# Mutating a minibinder against a clostridial ACT domain-containing protein

The target was an ACT domain-containing protein from Clostridia, possibly a single domain of the full protein.

Target sequence: MAITQLSAFLENTPGTLYQAVAAISDAGVNIRALSVADTKDFGILRMIVSDIDKTKEVLSDNLIAAETKVIAAKMSDEAGALKKILAIIQATGVNIEYVYAFTSAIAGSAYVVLRVDDVESAEAVLSGSGIETLSDEDLNTLL

The binder was a 73-residue minibinder with this starting sequence: MSLKEKIIKRFLKYADSKKKFDRLVDAILDLFKGKNINEKEIEEFKKAVRESRKKRKELVRILSKFLIKIQLN

Computed backbone of the complex, before any changes:
């Protein structure tokens, strides 16, 4: 199962990231995971949010945004949890383009976001190896 | 303003700076990584867009064609 990442183009000027985050937060949307991929003049804000449609509305006037399918994988409570997830995917030859973490635990568990070139293959091998993954529905219903 | 129009507006805004324009090309391609385009198509787009940087009508035509192809119209 894959989840939806929202990616937004940002110009690297003072306050741009704060303004984007503030607008999302003021609309009552929870940012569950966040990463900024930066160039010298521009950045890509990558987010897992509680309300994709509301976030797109809040950001829509002057921002370029896109949806991308990613994997949210549960990290076990043991040392080397991330290494285990990465090794499982590495063994398949699927390329991992980037990784970032959820900002806080969900139901007491830590999660990482994985952007891969073959989402279906990576999800299948993670699931077959006993790694729990989230769906968009799981994100909407987690307490 | 549509997503296509926003993208085209950004490319026109930075057309006078080769450095910023080239970085914009890379940032936009990164934003839409994983859409239905292969590496050959990406390289063809990069070349065409960079060669047309100062040719406003040609630049708009190339961007529009690409954005339709990746289903952003």
């Amino acid at each position: 199962m894959a989840i939806t990442q929202l990616s937004a183009f940002l110009e690297n000027t003072p306050g741009t990231l704060y303004q984007a985050v503030a607008a999302i937060s003021d609309a009552g949307v929870n940012i569950r995971a966040l990463s900024v991929a930066d160039t010298k003049d521009f950045g890509i804000l990558r987010m897992i949010v509680s309300d994709i449609d509301k976030t797109k509305e809040v950001l829509s006037d002057n921002l370029i945004a896109a949806e991308t399918k990613v994997i949210a994988a549960k990290m076990s409570d043991e040392a080397g949890a991330l290494k285990k997830i990465l090794a499982i995917i590495q063994a398949t030859g699927v390329n991992i383009e980037y990784v970032y973490a959820f900002t806080s635990a969900i139901a007491g568990s830590a999660y990482v976001v994985l952007r891969v070139d073959d989402v279906e293959s990576a999800e299948a091998v993670l699931s077959g190896s006993g790694i729990e993954t989230l769906s968009d529905e799981d994100l909407n219903t987690l307490l | 303003m549509s997503l296509k129009e926003k993208i085209i507006k950004r490319f026109l805004k930075y057309a006078d700076s080769k450095k910023k324009f080239d970085r914009l090309v890379d940032a936009i391609l990164d934003l839409f990584k994983g859409k239905n385009i292969n590496e050959k198509e990406i390289e063809e787009f990069k070349k065409a867009v960079r060669e047309s940087r100062k040719k406003r009508k040609e630049l708009v035509r190339i961007l529009s064609k690409f954005l339709i192809k990746i289903q952003l119209n």

The target's site lay mostly on strands and loops. Its Phe9, Phe42, Ile44, Ile64 and Ala66 offered hydrophobic surface, and its Glu11, Asp41, Arg46 and Glu97 offered charges. The binder met it with helix 1, helix 2 and the following loop.

All structures and binding outcomes here were predicted, with no experiments behind them. Each round mutated the best binder so far, called the reference.

## 1. Leu24 to Arg and Phe32 to Asp

The Leu24 to Arg and Phe32 to Asp mutations severely compromised predicted affinity and were discarded. On helix 2, Leu24 had rested against target Phe9 and Phe42, and Phe32 against target Ala66. The variant could not be placed reliably, probably because burying charges against nonpolar surface is costly.

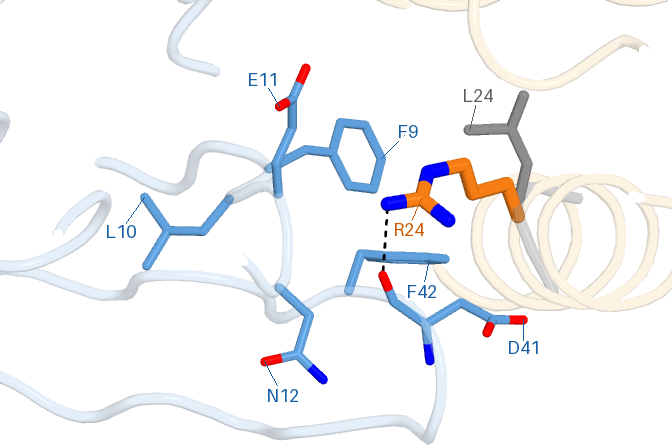
Leu24 to Arg, with the old side chain gray, the new one orange and target residues, including Phe9 and Phe42, blue. Dashes in these pictures mark polar contacts in a single prediction; the text follows the consensus of the predictions, so the two can differ.

## 2. Leu24 to Gln and Asp30 to Leu

In simulations of the complex, the variant with Leu24 to Gln and Asp30 to Leu was predicted to bind far less favorably than the reference and was dropped. No dependable pose emerged. Glutamine put a polar amide where leucine had met the target's aromatic rings, and Leu30 could not replace the salt bridge to target Arg46. Either loss could have been responsible.

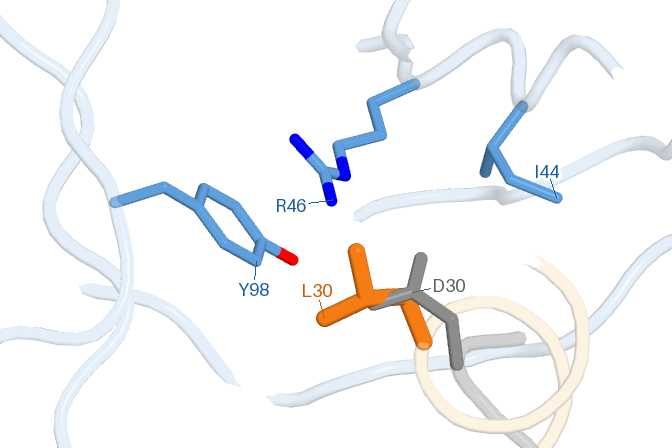
Asp30 to Leu beside target Ile44, Arg46 and Tyr98.

## 3. Arg23 to Lys and Leu31 to Val

Our model estimated that Arg23 to Lys with Leu31 to Val greatly diminished binding, so the reference stood. On helix 2, Arg23 had formed a salt bridge with target Asp41 and leaned on target Lys40 and Phe42, while Leu31 touched target Ser7, Ala8, Ile44 and Ile64. The variant's placement was uncertain. Both mutations preserved chemical class, suggesting that reach or shape mattered at one position or both.

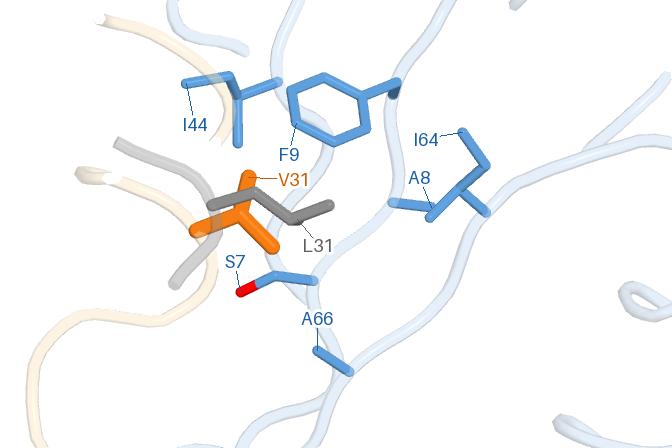
Leu31 to Val among target Ser7, Ala8, Ile44 and Ile64.

## 4. Tyr14 to Phe

The Tyr14 to Phe mutation compromised predicted affinity and was not kept. Tyr14, on helix 1, had hydrogen-bonded to target Glu11 and packed against target Phe42. Removing just its hydroxyl left the pose in doubt, which suggested that the hydrogen bond helped position the binder.

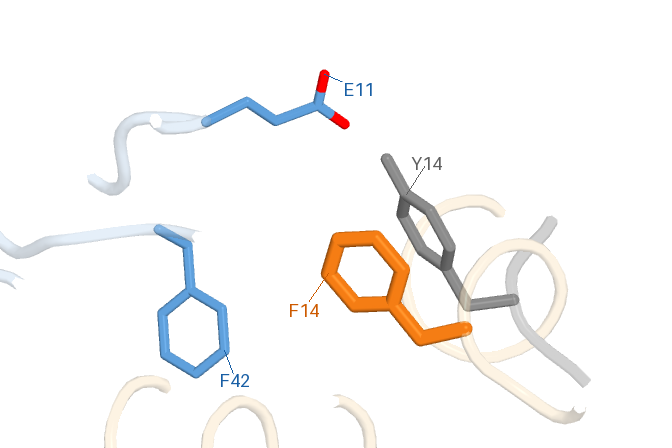
Tyr14 to Phe beside target Glu11 and Phe42.

## 5. Ala27 to Thr

In simulations, the Ala27 to Thr variant was predicted to bind far more favorably than the reference and replaced it. Ala27, on helix 2, had touched only target Phe9, whereas threonine also reached target Phe42 and Ile44. Binder Ile28 gained contact with target Phe9, and binder Asp30 with target Ile44, although binder Lys35 lost its hydrogen bond to the target's Glu67 backbone. The small branched side chain probably filled space that alanine had left empty.

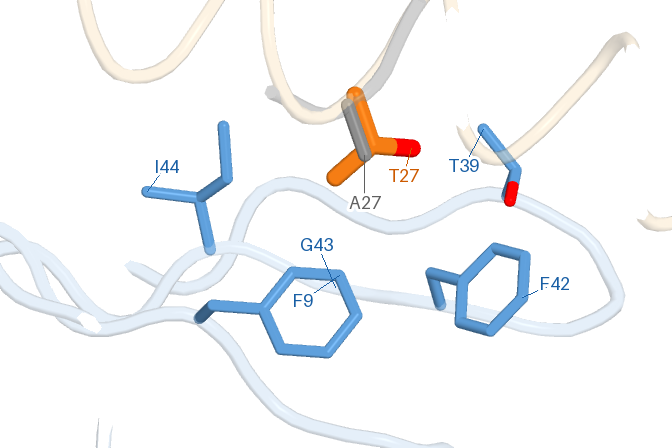
Ala27 to Thr among target Phe9, Phe42 and Ile44.

## 6. Ile28 to Leu and Lys35 to Gly

Our model estimated that Ile28 to Leu with Lys35 to Gly sharply diminished binding, and both were discarded. Ile28 had lain against target Phe9, while Lys35, in the loop, only grazed target Glu67. Altered branching or a looser loop might have been to blame, but there was no trustworthy pose to examine.

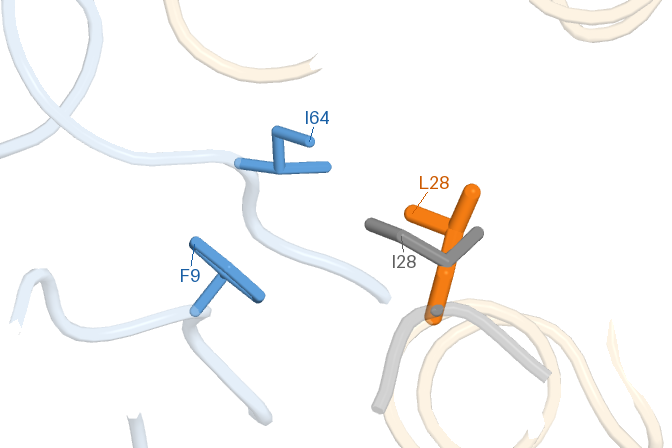
Ile28 to Leu near target Phe9 and Ile64.

## 7. Leu3 to Arg and Arg23 to Glu

The Leu3 to Arg and Arg23 to Glu mutations severely compromised predicted affinity and were dropped. Binder position 3, on helix 1, traded packing against target Ile64 for a hydrogen bond to the target's Ala65 backbone. Glu23 hydrogen-bonded to target Thr39 and the backbone of target Asp41, but the former salt bridge became a close pairing of negative charges. That repulsion was a plausible cause, though it was not tested alone.

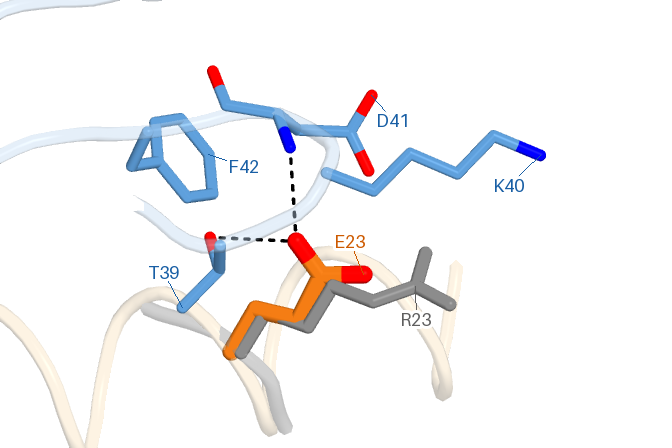
Arg23 to Glu beside target Thr39, Lys40, Asp41 and Phe42.

## 8. Lys20 to Gly and Leu24 to Ile

In simulations, the variant with Lys20 to Gly and Leu24 to Ile was computed to bind far less favorably than the reference, which was retained. The variant's position on the target was unresolved. Glycine removed a side chain that had touched target Asp41 and may have weakened helix 2, while isoleucine may have fitted target Phe9 and Phe42 less well than leucine.

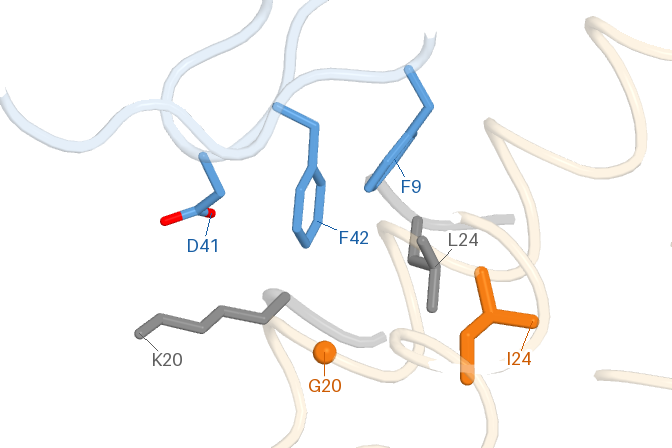
Leu24 to Ile and Lys20 to Gly, overlaid on the earlier pose, with target Phe9, Asp41 and Phe42.

## 9. Leu3 to Phe

Our model estimated that Leu3 to Phe diminished binding, so it was not kept. The ring met target Ile64 as leucine had, but binder Phe32 lost its own contact with that residue. The extra bulk may have disturbed neighboring packing.

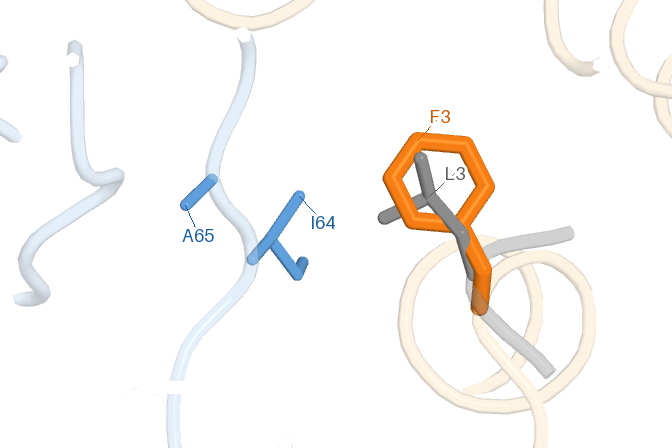
Leu3 to Phe beside target Ile64 and Ala65.

## 10. Tyr14 to Arg and Leu31 to Phe

The Tyr14 to Arg and Leu31 to Phe mutations greatly compromised predicted affinity and were discarded. Arg14 lay against target Glu11, Thr13 and Phe42 but lacked tyrosine's hydrogen bond. Phe31 gained target Ala8 and Phe9 while losing target Ile64. The binder shifted, and its Leu3 and Lys6 also came off target Ile64, perhaps because the larger ring did not fit the original arrangement.

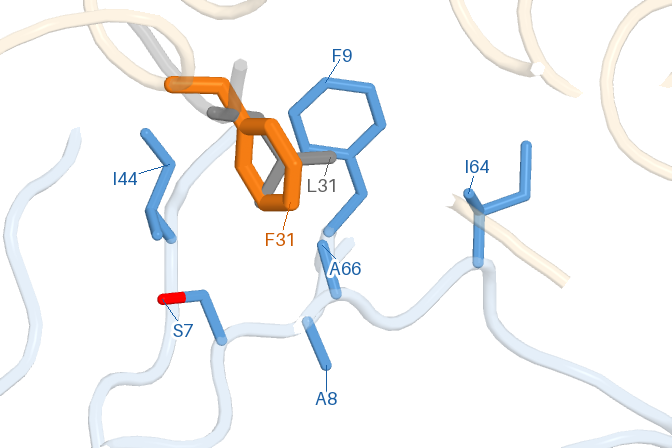
Leu31 to Phe among target Ser7, Ala8, Phe9, Ile44, Ile64 and Ala66.

## 11. Arg10 to Leu and Lys35 to Tyr

In simulations, the variant with Arg10 to Leu and Lys35 to Tyr was predicted to bind more favorably and became the reference, retaining Thr27. Arg10, on helix 1, had made a salt bridge to target Glu11, a hydrogen bond to the target's Asn62 backbone and contact with target Ile64. Leucine settled against target Phe9 instead. Tyr35 covered target Ala66 and restored the hydrogen bond to the target's Glu67 backbone. The new contacts apparently outweighed the lost ones, although neither mutation could be credited alone.

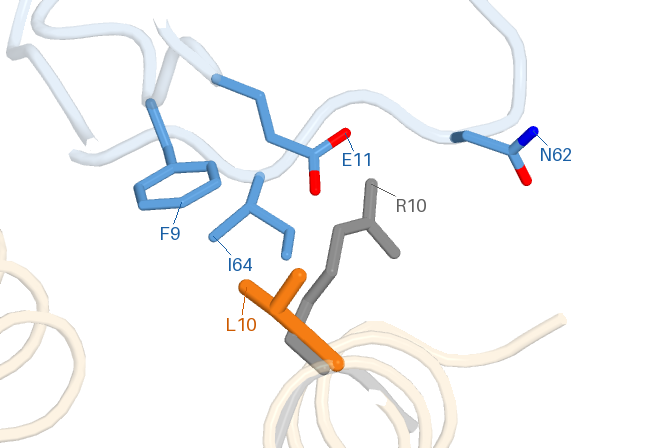
Arg10 to Leu with target Phe9, Glu11, Asn62 and Ile64.

## 12. Leu31 to Gln and Phe32 to Leu

Our model estimated that Leu31 to Gln with Phe32 to Leu greatly diminished binding, so the reference stood. Leu31 had nestled among target Ser7, Ile44, Ile64 and Ala66, with Phe32 sharing the last two. The variant had no reliable pose, plausibly because this largely nonpolar patch was poorly served by an amide, a smaller neighbor, or both.

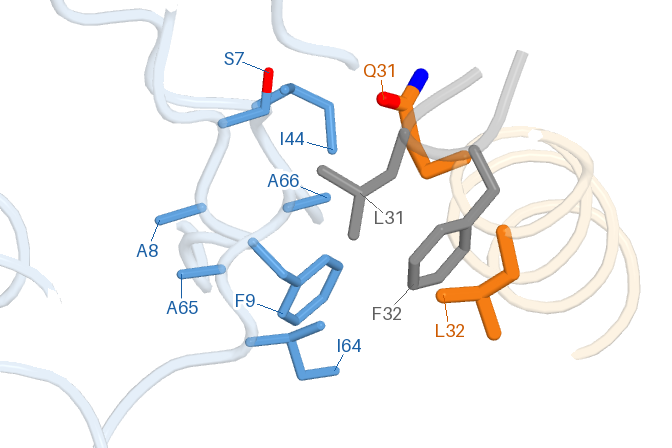
Leu31 to Gln and Phe32 to Leu near target Ser7, Ile44, Ile64 and Ala66.

## 13. Ile28 to Trp

The Ile28 to Trp mutation severely compromised predicted affinity and was dropped. Tryptophan kept contact with target Phe9 and extended to target Ile64. However, binder Lys6 lost its hold on target Ile64 and the target's Leu63 backbone, and binder Asp30 left target Ile44. The bulky indole probably crowded an already filled interface.

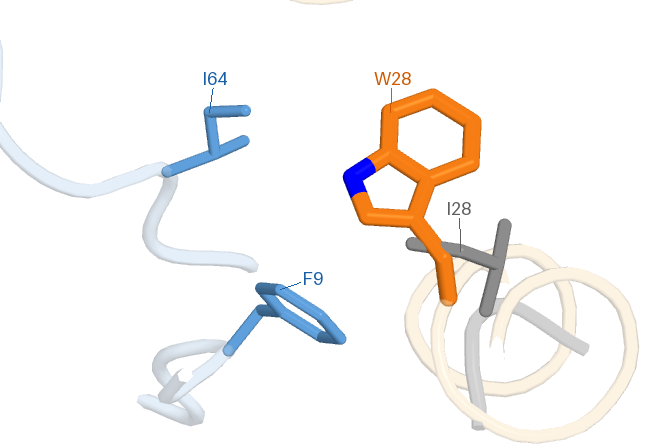
Ile28 to Trp beside target Phe9 and Ile64.

## 14. Leu3 to Gln and Lys19 to Glu

In simulations, the variant with Leu3 to Gln and Lys19 to Glu was computed to bind more favorably than the reference, and both mutations were carried forward. Gln3 exchanged packing against target Ile64 for a hydrogen bond to the target's Ala65 backbone, while binder Lys6 lost its bond to the target's Leu63 backbone. Binder position 19, on helix 2, made no persistent target contact before or after.

An amide suits exposed backbone, but the contacts did not fully explain the gain. Arg3 had bonded to the same target residue in round 7, where the accompanying mutation may have masked any benefit.

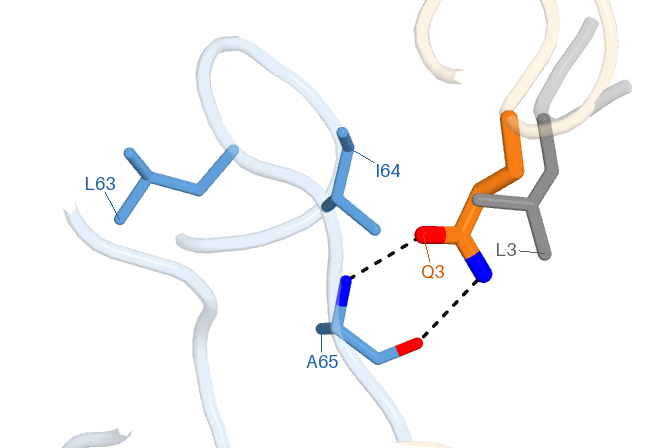
Leu3 to Gln beside target Leu63, Ile64 and Ala65.

## 15. Leu10 to Phe and Lys20 to Gly

Our model estimated that Leu10 to Phe with Lys20 to Gly diminished binding, and neither was kept. Phe10 spread beyond target Phe9 to target Glu11 and Ile64, while Gly20 only brushed target Asp41 and Phe42. Binder Tyr14 stopped packing against target Glu11, as did binder Arg23 against target Asp41. Crowding by the ring or flexibility from glycine could have unsettled these neighbors.

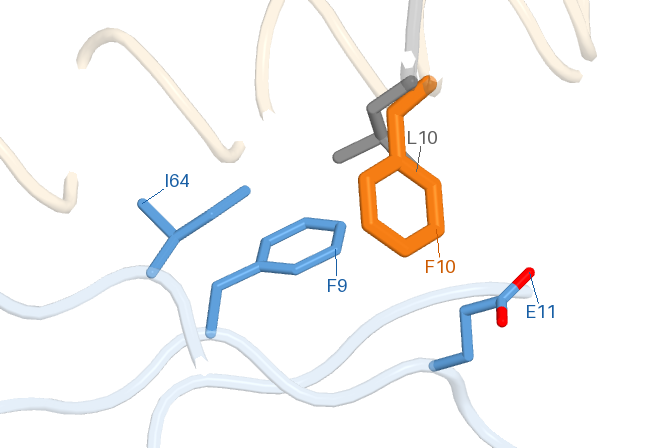
Leu10 to Phe with target Phe9, Glu11 and Ile64.

## 16. Ile28 to Arg and Leu31 to Tyr

The Ile28 to Arg and Leu31 to Tyr mutations severely compromised predicted affinity and were discarded. The variant could not be docked with confidence. Arginine put a charge where isoleucine had met target Phe9, and tyrosine put a large, polar-tipped ring where leucine had met target Ile44 and Ile64. Either was a likely mismatch.

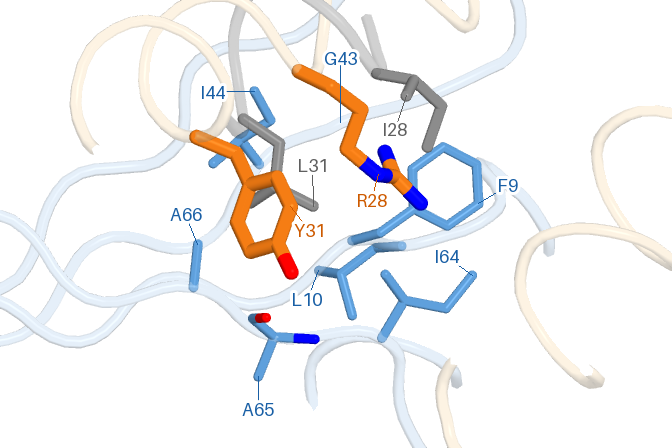
Leu31 to Tyr and Ile28 to Arg, overlaid on the earlier pose, with target Phe9, Ile44, Ile64 and Ala66.

## The final design

The best design came from round 14 and was predicted to bind far better than the start. It carried Leu3 to Gln, Arg10 to Leu, Lys19 to Glu, Ala27 to Thr and Lys35 to Tyr.

Final sequence: MSQKEKIIKLFLKYADSKEKFDRLVDTILDLFKGYNINEKEIEEFKKAVRESRKKRKELVRILSKFLIKIQLN

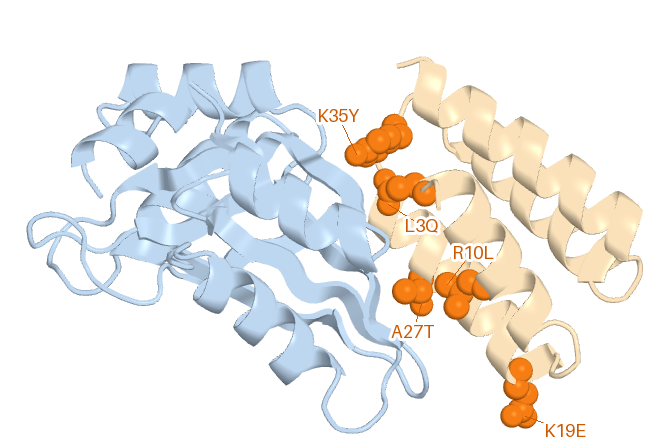
The final complex, with the target pale blue, the binder pale orange and side chains that differ from the start as orange spheres.

## What the target wanted from a binder

The predictions favored a closely fitted, mostly hydrophobic face on helix 2, with binder Leu24, Thr27, Ile28, Leu31 and Phe32 covering target Phe9, Phe42, Ile44, Ile64 and Ala66. The modest step from alanine to threonine at position 27 was the only gain traceable to a single mutation.

Around that core, they favored binder Tyr14, with its hydroxyl at target Glu11, and binder Arg23 opposite target Asp41. Binder Lys13, Asp30 and Lys33 retained salt bridges to target Glu11, Arg46 and Glu97, respectively, though none was tested separately. Nonpolar Leu10 and aromatic, hydrogen-bonding Tyr35 improved the modelled binder as a pair, as did polar Gln3 and Glu19.

The predictions disfavored bulky aromatics at binder positions 3 and 28, and loss of the hydroxyl at 14. On the weaker evidence of paired mutations, they also argued against polar or charged replacements at 24, 28, 31 and 32, reshaping the leucines at 24 and 31, a negative charge at 23, and glycine at 20 or 35.